Student: The target is lactoylglutathione lyase from Oceanobacillus. Which site does the 86-residue minibinder cover?

Target: MQFDHIGIAVYQLRPAISTFTTDLGFRLVSEEVISEEGIRIAKLMNGDVCIELMEPINDHSSISNFLSSRGEGIHHLALKVENYLTYVLSVSNSSLKTIMPNIRVGADQRRVTFLHPRTLHGVLVEICDL

Starting binder: SEEIRKLLLNFFSEEEYEQILSLIKERIREFSEKENRYEFGFRVADEAIEKYGKKLSKKSKTQAKFVLESLYIENFTEYKKEKAAQ

Here is the predicted structure of the unmutated complex.
Amino acid sequence: MQFDHIGIAVYQLRPAISTFTTDLGFRLVSEEVISEEGIRIAKLMNGDVCIELMEPINDHSSISNFLSSRGEGIHHLALKVENYLTYVLSVSNSSLKTIMPNIRVGADQRRVTFLHPRTLHGVLVEICDL
Amino acid sequence: SEEIRKLLLNFFSEEEYEQILSLIKERIREFSEKENRYEFGFRVADEAIEKYGKKLSKKSKTQAKFVLESLYIENFTEYKKEKAAQ
Repeated sequence: MQFDHIGIAVYQLRPAISTFTTDLGFRLVSEEVISEEGIRIAKLMNGDVCIELMEPINDHSSISNFLSSRGEGIHHLALKVENYLTYVLSVSNSSLKTIMPNIRVGADQRRVTFLHPRTLHGVLVEICDL
Repeated sequence: SEEIRKLLLNFFSEEEYEQILSLIKERIREFSEKENRYEFGFRVADEAIEKYGKKLSKKSKTQAKFVLESLYIENFTEYKKEKAAQ
């Protein structure tokens, strides 16, 4: 298991990209629309530090409720695993709970599973494929 | 994929696996763009468990369903590629 990224919800992608690139020295690596989640993602890197900025592209976006209730901020911590299916199957033998639907496809066509924050001290954790 | 097939054979017979795969492919052809494809796949996995997984324990149903959702995603992706090539 390794750190993959921090996911950050923002109202608008362009100003946020400018802040992190110009003012914090991040490099923009890629942008992607995840249509099923209703989000546009910008992947930024600074050394080994990876963040994914997320903006909603419609009212049904997976981050719309987060933004309306909490404003901009850290949405989730993402951890990558080598044996994704084996790992997430092990979750059923632990105190951790998944959020339905159990599997989605996120950025870079990677399978992702969200772990419920109630089982992780309030942290929304994403488990992603390598 | 062979990984997904091997995992499902822990829960189902070879014959049941082939029937499940056929069911998933049939449901994918019935998919409406009005639906979220991952929520649709969650329901297709539930249907497969209802039809072929009655013998399974509650824990095994939960695990099998997770793998069935992965099988669905694989086949949905393949179907969309094939439709785009036509």

Tutor: It covers the target's helical Leu85 and Leu89, a loop from Met100 to Ile103, the adjoining strand and acidic Glu36. All structures and binding outcomes here are computed, not measured.

Student: True or false: with K59Y, the binder no longer binds as well as the incumbent, our starting design.

Tutor: True, it is predicted to bind less well. Tyrosine keeps this helix 4 position's hydrogen bond to target Asn93, but binder Glu39 and Glu69 lose contacts with the target loop. The cost may be indirect.

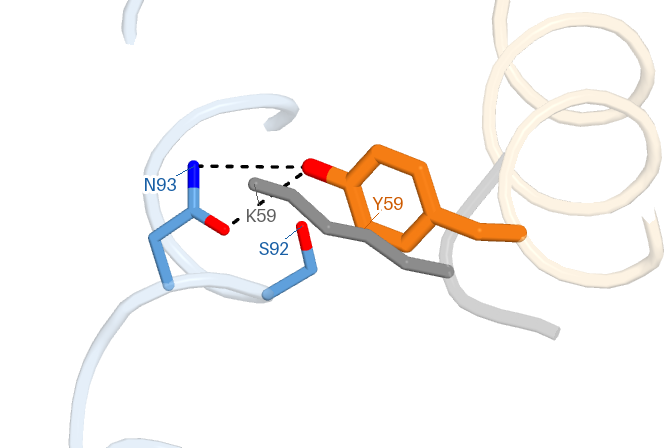
K59Y beside target Ser92 and Asn93, with the old side chain gray, the new orange and target residues blue. Throughout, dashed lines are the polar contacts of just the one model drawn; the text counts only contacts that most of the models share.

Student: Is E3R/Q63W/S70Y bad news for binding?

Tutor: Neither good nor bad, as modelled, so the incumbent stays. Binder Arg3 hydrogen-bonds to target Asn83 and Thr86, and Tyr70 rests against target Tyr84, Leu85, Ile103 and Arg111. However, the hydrogen bonds from binder Gln63 to target Ser92 and from Ser70 to target Arg111 disappear. Gains and losses may cancel.

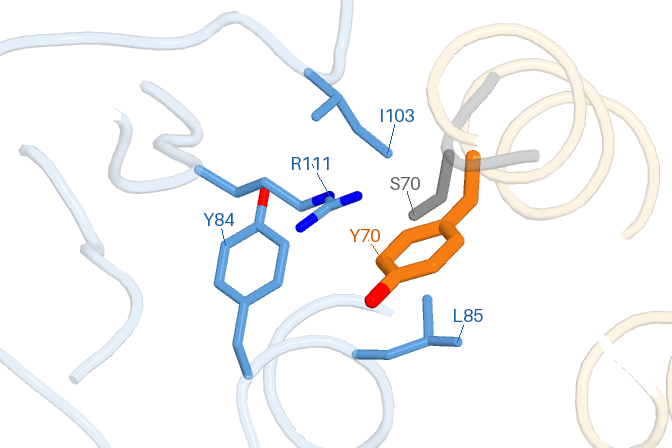
S70Y among target Tyr84, Leu85, Ile103 and Arg111.

Student: Would swapping the incumbent for Y38H/E39S/F66N improve our hit?

Tutor: No, a large setback is predicted, with no reliable placement on the target. Binder Tyr38 and Glu39, in helix 3, lay against target Pro101, and Phe66, in helix 4, against target Val88 and Ile103. Smaller polar replacements probably cover these nonpolar surfaces poorly, though the blame can't be divided.

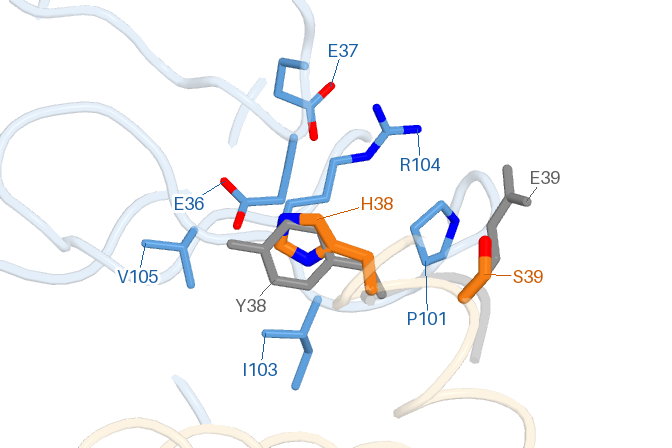
Y38H and E39S near target Glu36, Pro101, Arg104 and Val105.

Student: Describe how the N36F mutant binds compared with the incumbent.

Tutor: Predicted binding is about the same. This binder loop position trades a hydrogen bond to the backbone of target Glu36 for packing against that residue, suggesting the bond is replaceable. The mutation isn't kept.

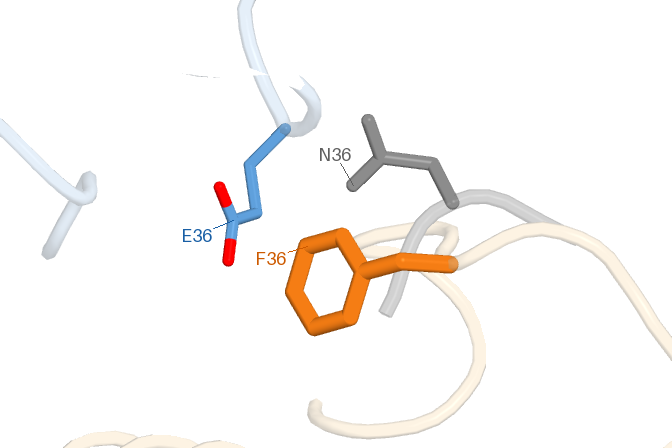
N36F next to target Glu36.

Student: True or false: F66H binds less well than the incumbent.

Tutor: True in the prediction, and its position becomes uncertain. Binder Phe66 sat against target Val88, Thr98, Asn102 and Ile103. Histidine is also aromatic, but smaller and more polar, so this spot seems to need more than just a ring.

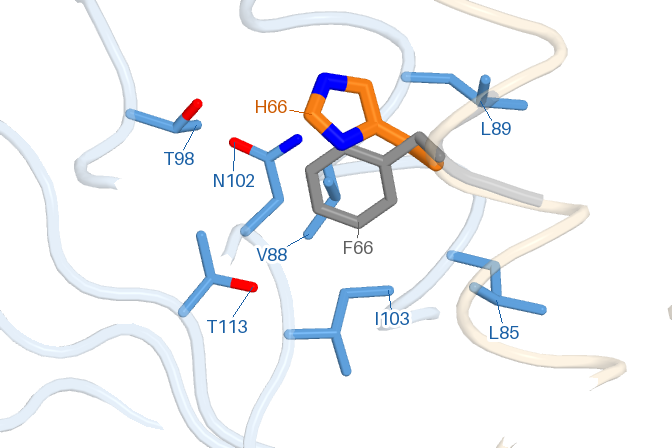
F66H near target Val88, Thr98, Asn102 and Ile103.

Student: Is F42Y/S70A/I73P bad news?

Tutor: Yes, predicted binding falls, with no dependable docking. Binder Phe42 touched target Met100 and Pro101, Ser70 bonded to target Arg111, and Ile73 met target Ile103. Proline inside helix 4 is a plausible culprit because it interrupts backbone hydrogen bonding, but it isn't tested alone.

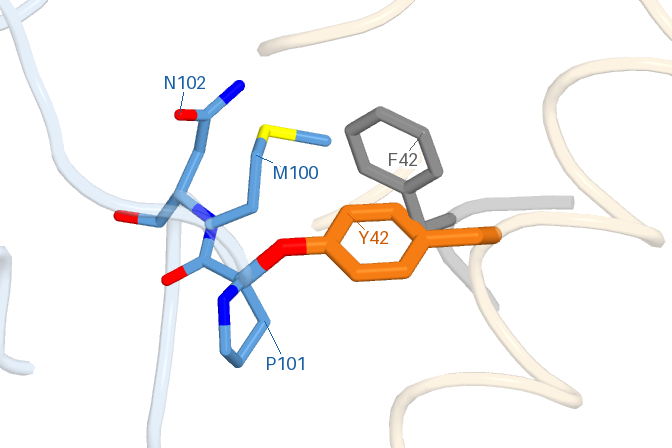
F42Y by target Met100, Pro101 and Asn102.

Student: Would N36H/F66S/E69M improve on the incumbent?

Tutor: No, the expected setback is large, and no clear binding arrangement emerges. Serine removes the binder's ring at 66, while methionine can't reproduce Glu69's hydrogen bonds to target Asn102. Given F66H, I suspect the missing ring, although all three mutations could contribute.

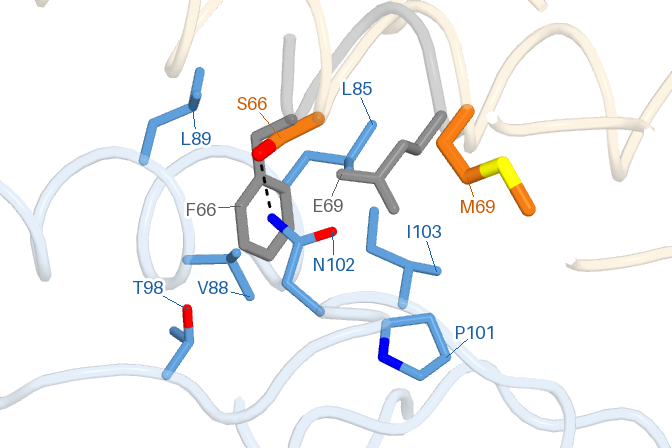
F66S and E69M near target Val88, Asn102 and Ile103.

Student: How does Y38K bind by comparison?

Tutor: Far more weakly, as computed, with no settled position. Binder Tyr38 nestled among target Glu36, Pro101, Arg104 and Val105 and hydrogen-bonded to Val105's backbone. Flexible lysine lacks that broad, flat surface, and the nearby target acids apparently don't compensate.

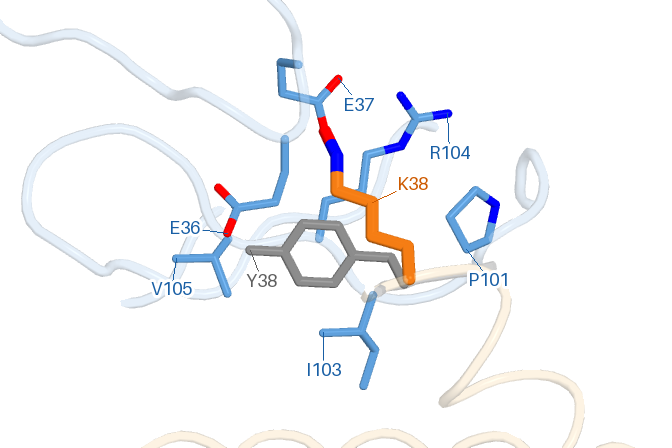
Y38K among target Glu36, Glu37, Pro101, Arg104 and Val105.

Student: True or false: T62V weakens binding.

Tutor: False, it is predicted to bind about as well. Threonine and the similarly shaped valine both just graze target Ser92 from helix 4, so the hydroxyl seems unimportant. The incumbent stays.

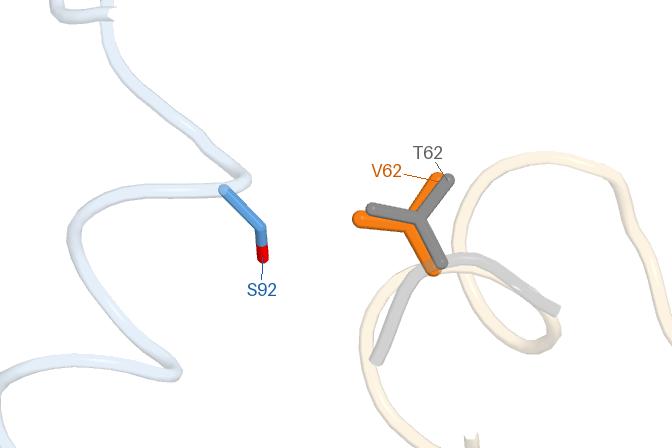
T62V beside target Ser92.

Student: Is I4V/F66K/V67Y bad news?

Tutor: Yes, very bad in the prediction, which can't place the binder with confidence. Binder Ile4, in helix 1, touched target Leu85, and Val67 touched target Leu89. Burying lysine's charge in place of Phe66 is probably costly, and the other mutations may compound that.

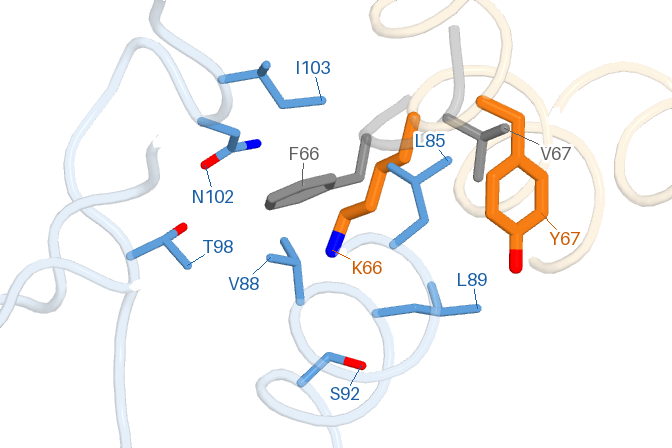
F66K and V67Y near target Leu85, Val88, Leu89 and Ile103.

Student: Would switching to R37V/F42G/E69M improve our hit?

Tutor: No, it is modelled as a lateral change and isn't adopted. Binder Val37 meets target Glu36 as arginine did. Gly42 gives up target Met100 and Pro101, while Met69 drops the bonds to target Asn102 but still touches Ile103. Those lost contacts look dispensable in this combination.

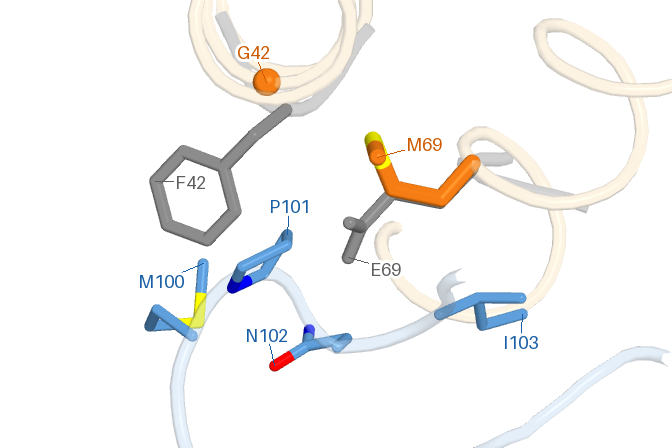
E69M and F42G along target Met100, Pro101, Asn102 and Ile103.

Student: Describe how R37V/V67L/K81R binds compared with the incumbent.

Tutor: It is predicted to bind more tightly and becomes the incumbent. Binder Val37 and Leu67 keep their predecessors' partners, target Glu36 and Leu89, and Arg81 now brushes target Gln109. Elsewhere, binder Glu3 gains a salt bridge to target Arg111, and Tyr38 a hydrogen bond to target Glu37. Both also appeared with N36F without benefit, so they aren't the whole explanation. The larger leucine may fit better, but no mutation is isolated.

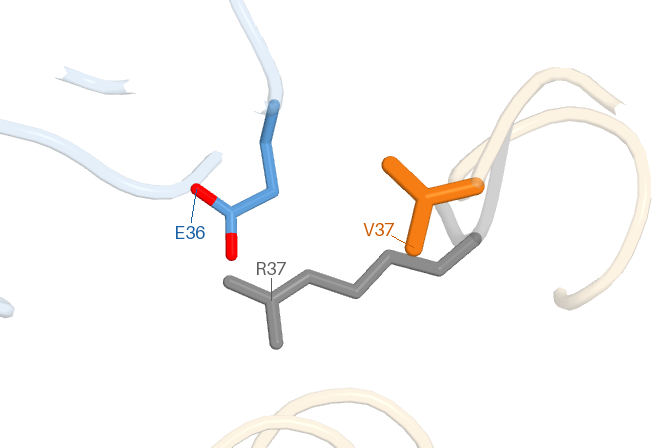
R37V next to target Glu36.

Student: True or false: E3M/I4W/S70V binds less well than this new incumbent.

Tutor: True, far less well in the prediction, with no trustworthy placement. Methionine can't retain binder Glu3's salt bridge to target Arg111. Binder Ile4 and Ser70 only skimmed target Leu85, and bulkier replacements may crowd it.

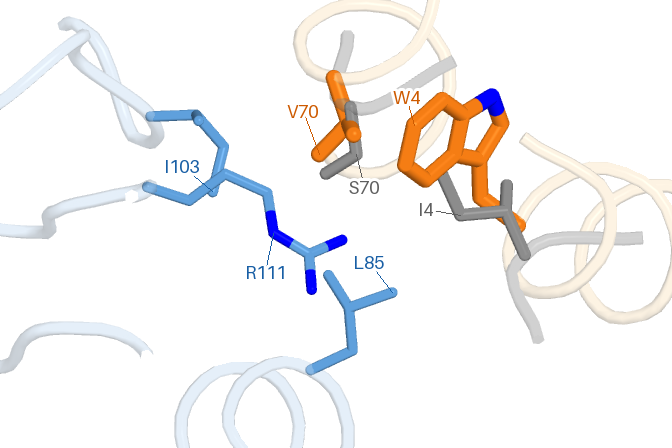
I4W and S70V around target Leu85, Ile103 and Arg111.

Student: Is I4L/Y38R/Q63G bad news?

Tutor: Yes, predicted binding drops sharply, and the docking is unresolved. Arginine removes binder Tyr38's ring from target Pro101 and Arg104, echoing Y38K. Glycine also removes Gln63's contact with target Leu89 and may loosen helix 4.

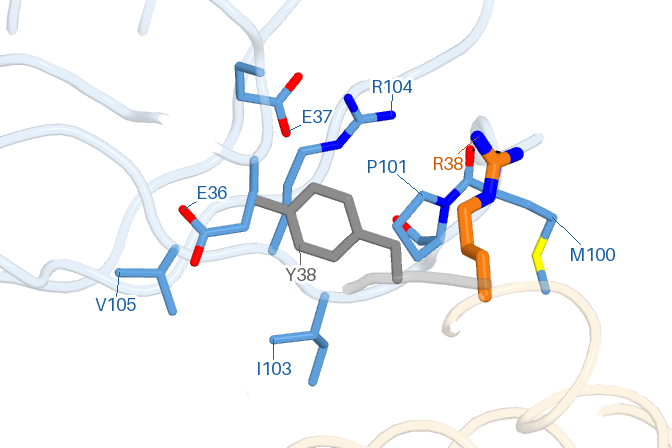
Y38R near target Glu36, Glu37, Pro101, Arg104 and Val105.

Student: Would E3D/Y38H/I73L be an improvement?

Tutor: No, a predicted setback. Binder His38 preserves much of tyrosine's packing and the bond to target Glu37, but its backbone partner shifts from target Val105 to Ile103. Binder Leu73 settles against target Val105. The shorter Asp3 loses target Leu85 and Arg111, suggesting that reach matters as well as charge, though the cost could lie elsewhere.

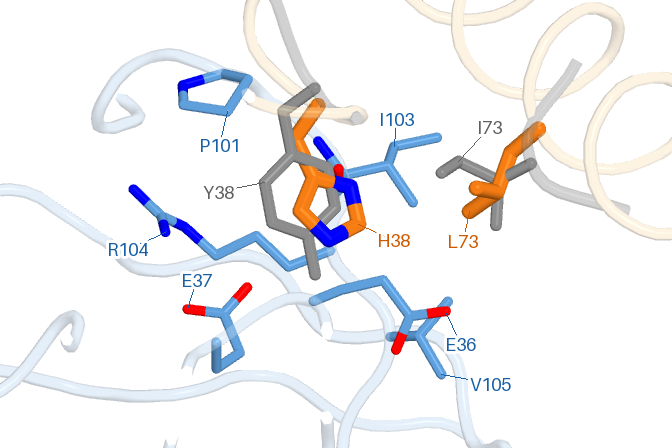
Y38H and I73L near target Glu37, Pro101, Ile103 and Val105.

Student: How does F66Y/S70F/I73A compare?

Tutor: Its computed binding is far weaker, without a credible docked structure. Binder Phe66 lay among target Tyr84, Leu85, Val88 and Leu89, where an added hydroxyl may fit badly. Phe70 adds bulk nearby and Ala73 removes some, so the cause stays uncertain.

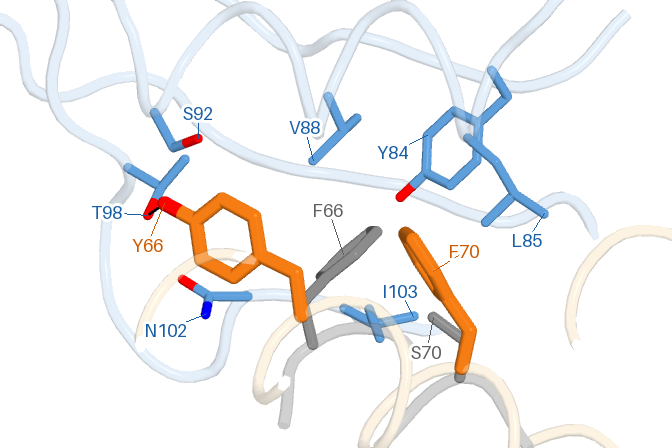
F66Y and S70F among target Tyr84, Leu85, Val88 and Ile103.

Student: True or false: I28V weakens binding.

Tutor: False, it is predicted to bind far better and becomes the incumbent. Neither residue at this helix 2 position touches the target steadily. Yet binder Phe76 now meets target Glu36, and binder Lys80 forms a salt bridge with Glu36 and a hydrogen bond to target Ser35. Removing a methyl group may let the helices settle differently, but that is an inference.

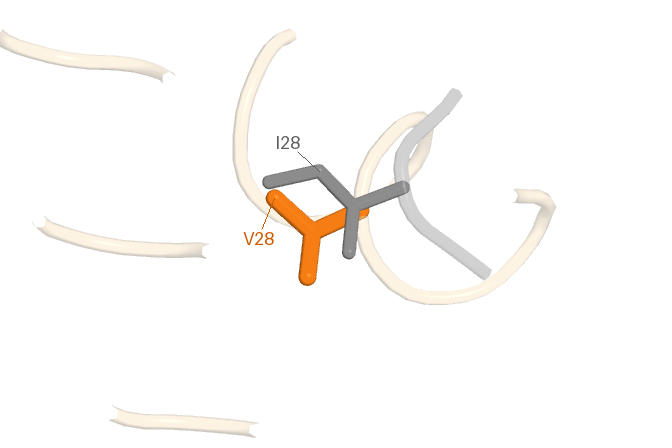
I28V, with no target residue close enough to draw.

Student: Is E69M/S70A/K80R bad news?

Tutor: No, the prediction is good news, and these mutations are kept. Binder Met69 lies against target Ile103, which Glu69 only grazed, and binder Phe66 and Ile73 gain contact there too. Ala70 remains in light contact, while Arg80 loses lysine's salt bridge and hydrogen bond. Better nonpolar coverage of Ile103 may outweigh that loss, although no single mutation can be credited.

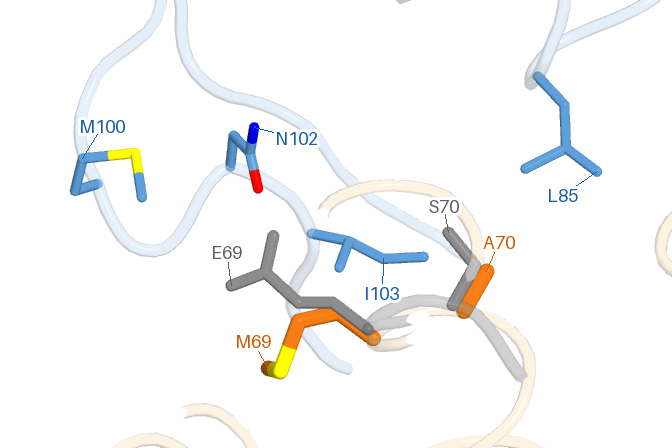
E69M and S70A near target Leu85, Met100, Asn102 and Ile103.

Student: Which design is best overall?

Tutor: That last mutant, carrying I28V/R37V/V67L/E69M/S70A/K80R/K81R. Its predicted binding is far better than the starting design's, and its interface is modelled with confidence.

Final binder: SEEIRKLLLNFFSEEEYEQILSLIKERVREFSEKENVYEFGFRVADEAIEKYGKKLSKKSKTQAKFLLMALYIENFTEYRREKAAQ

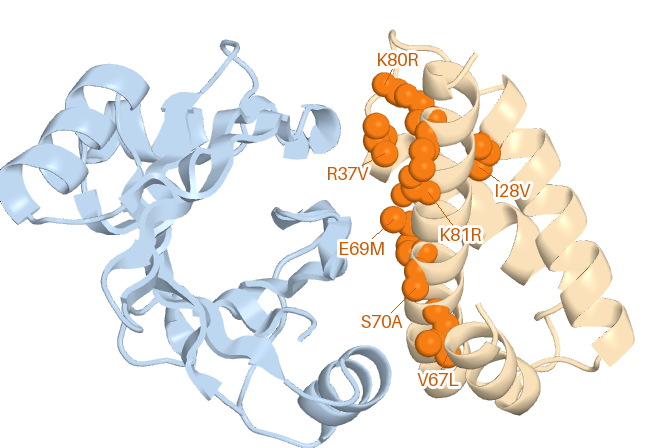
The final complex, with the target pale blue, the binder pale orange and side chains that differ from the start as orange spheres.

Student: What does this target want from a binder?

Tutor: The predictions favor two aromatic anchors. Binder Phe66 fills the largely nonpolar patch formed by target Tyr84, Leu85, Val88, Leu89 and Ile103. Binder Tyr38 lies against target Pro101 and Arg104, hydrogen-bonding to target Glu37 and the Val105 backbone. Every mutant replacing either anchor fares worse, although only F66H and Y38K isolate the effect.

Around them, the favored design has nonpolar side chains: Leu7 and Leu67 against target Leu85, and Met69 and Ile73 against target Ile103. At the edges, binder Glu3 pairs with target Arg111, and Arg81 hydrogen-bonds to target Gln109. Away from the interface, valine is favored over isoleucine at binder position 28.

The predictions argue against polar or charged replacements at 66, long basic side chains at 38, tyrosine at 59 and, less certainly, proline within helix 4.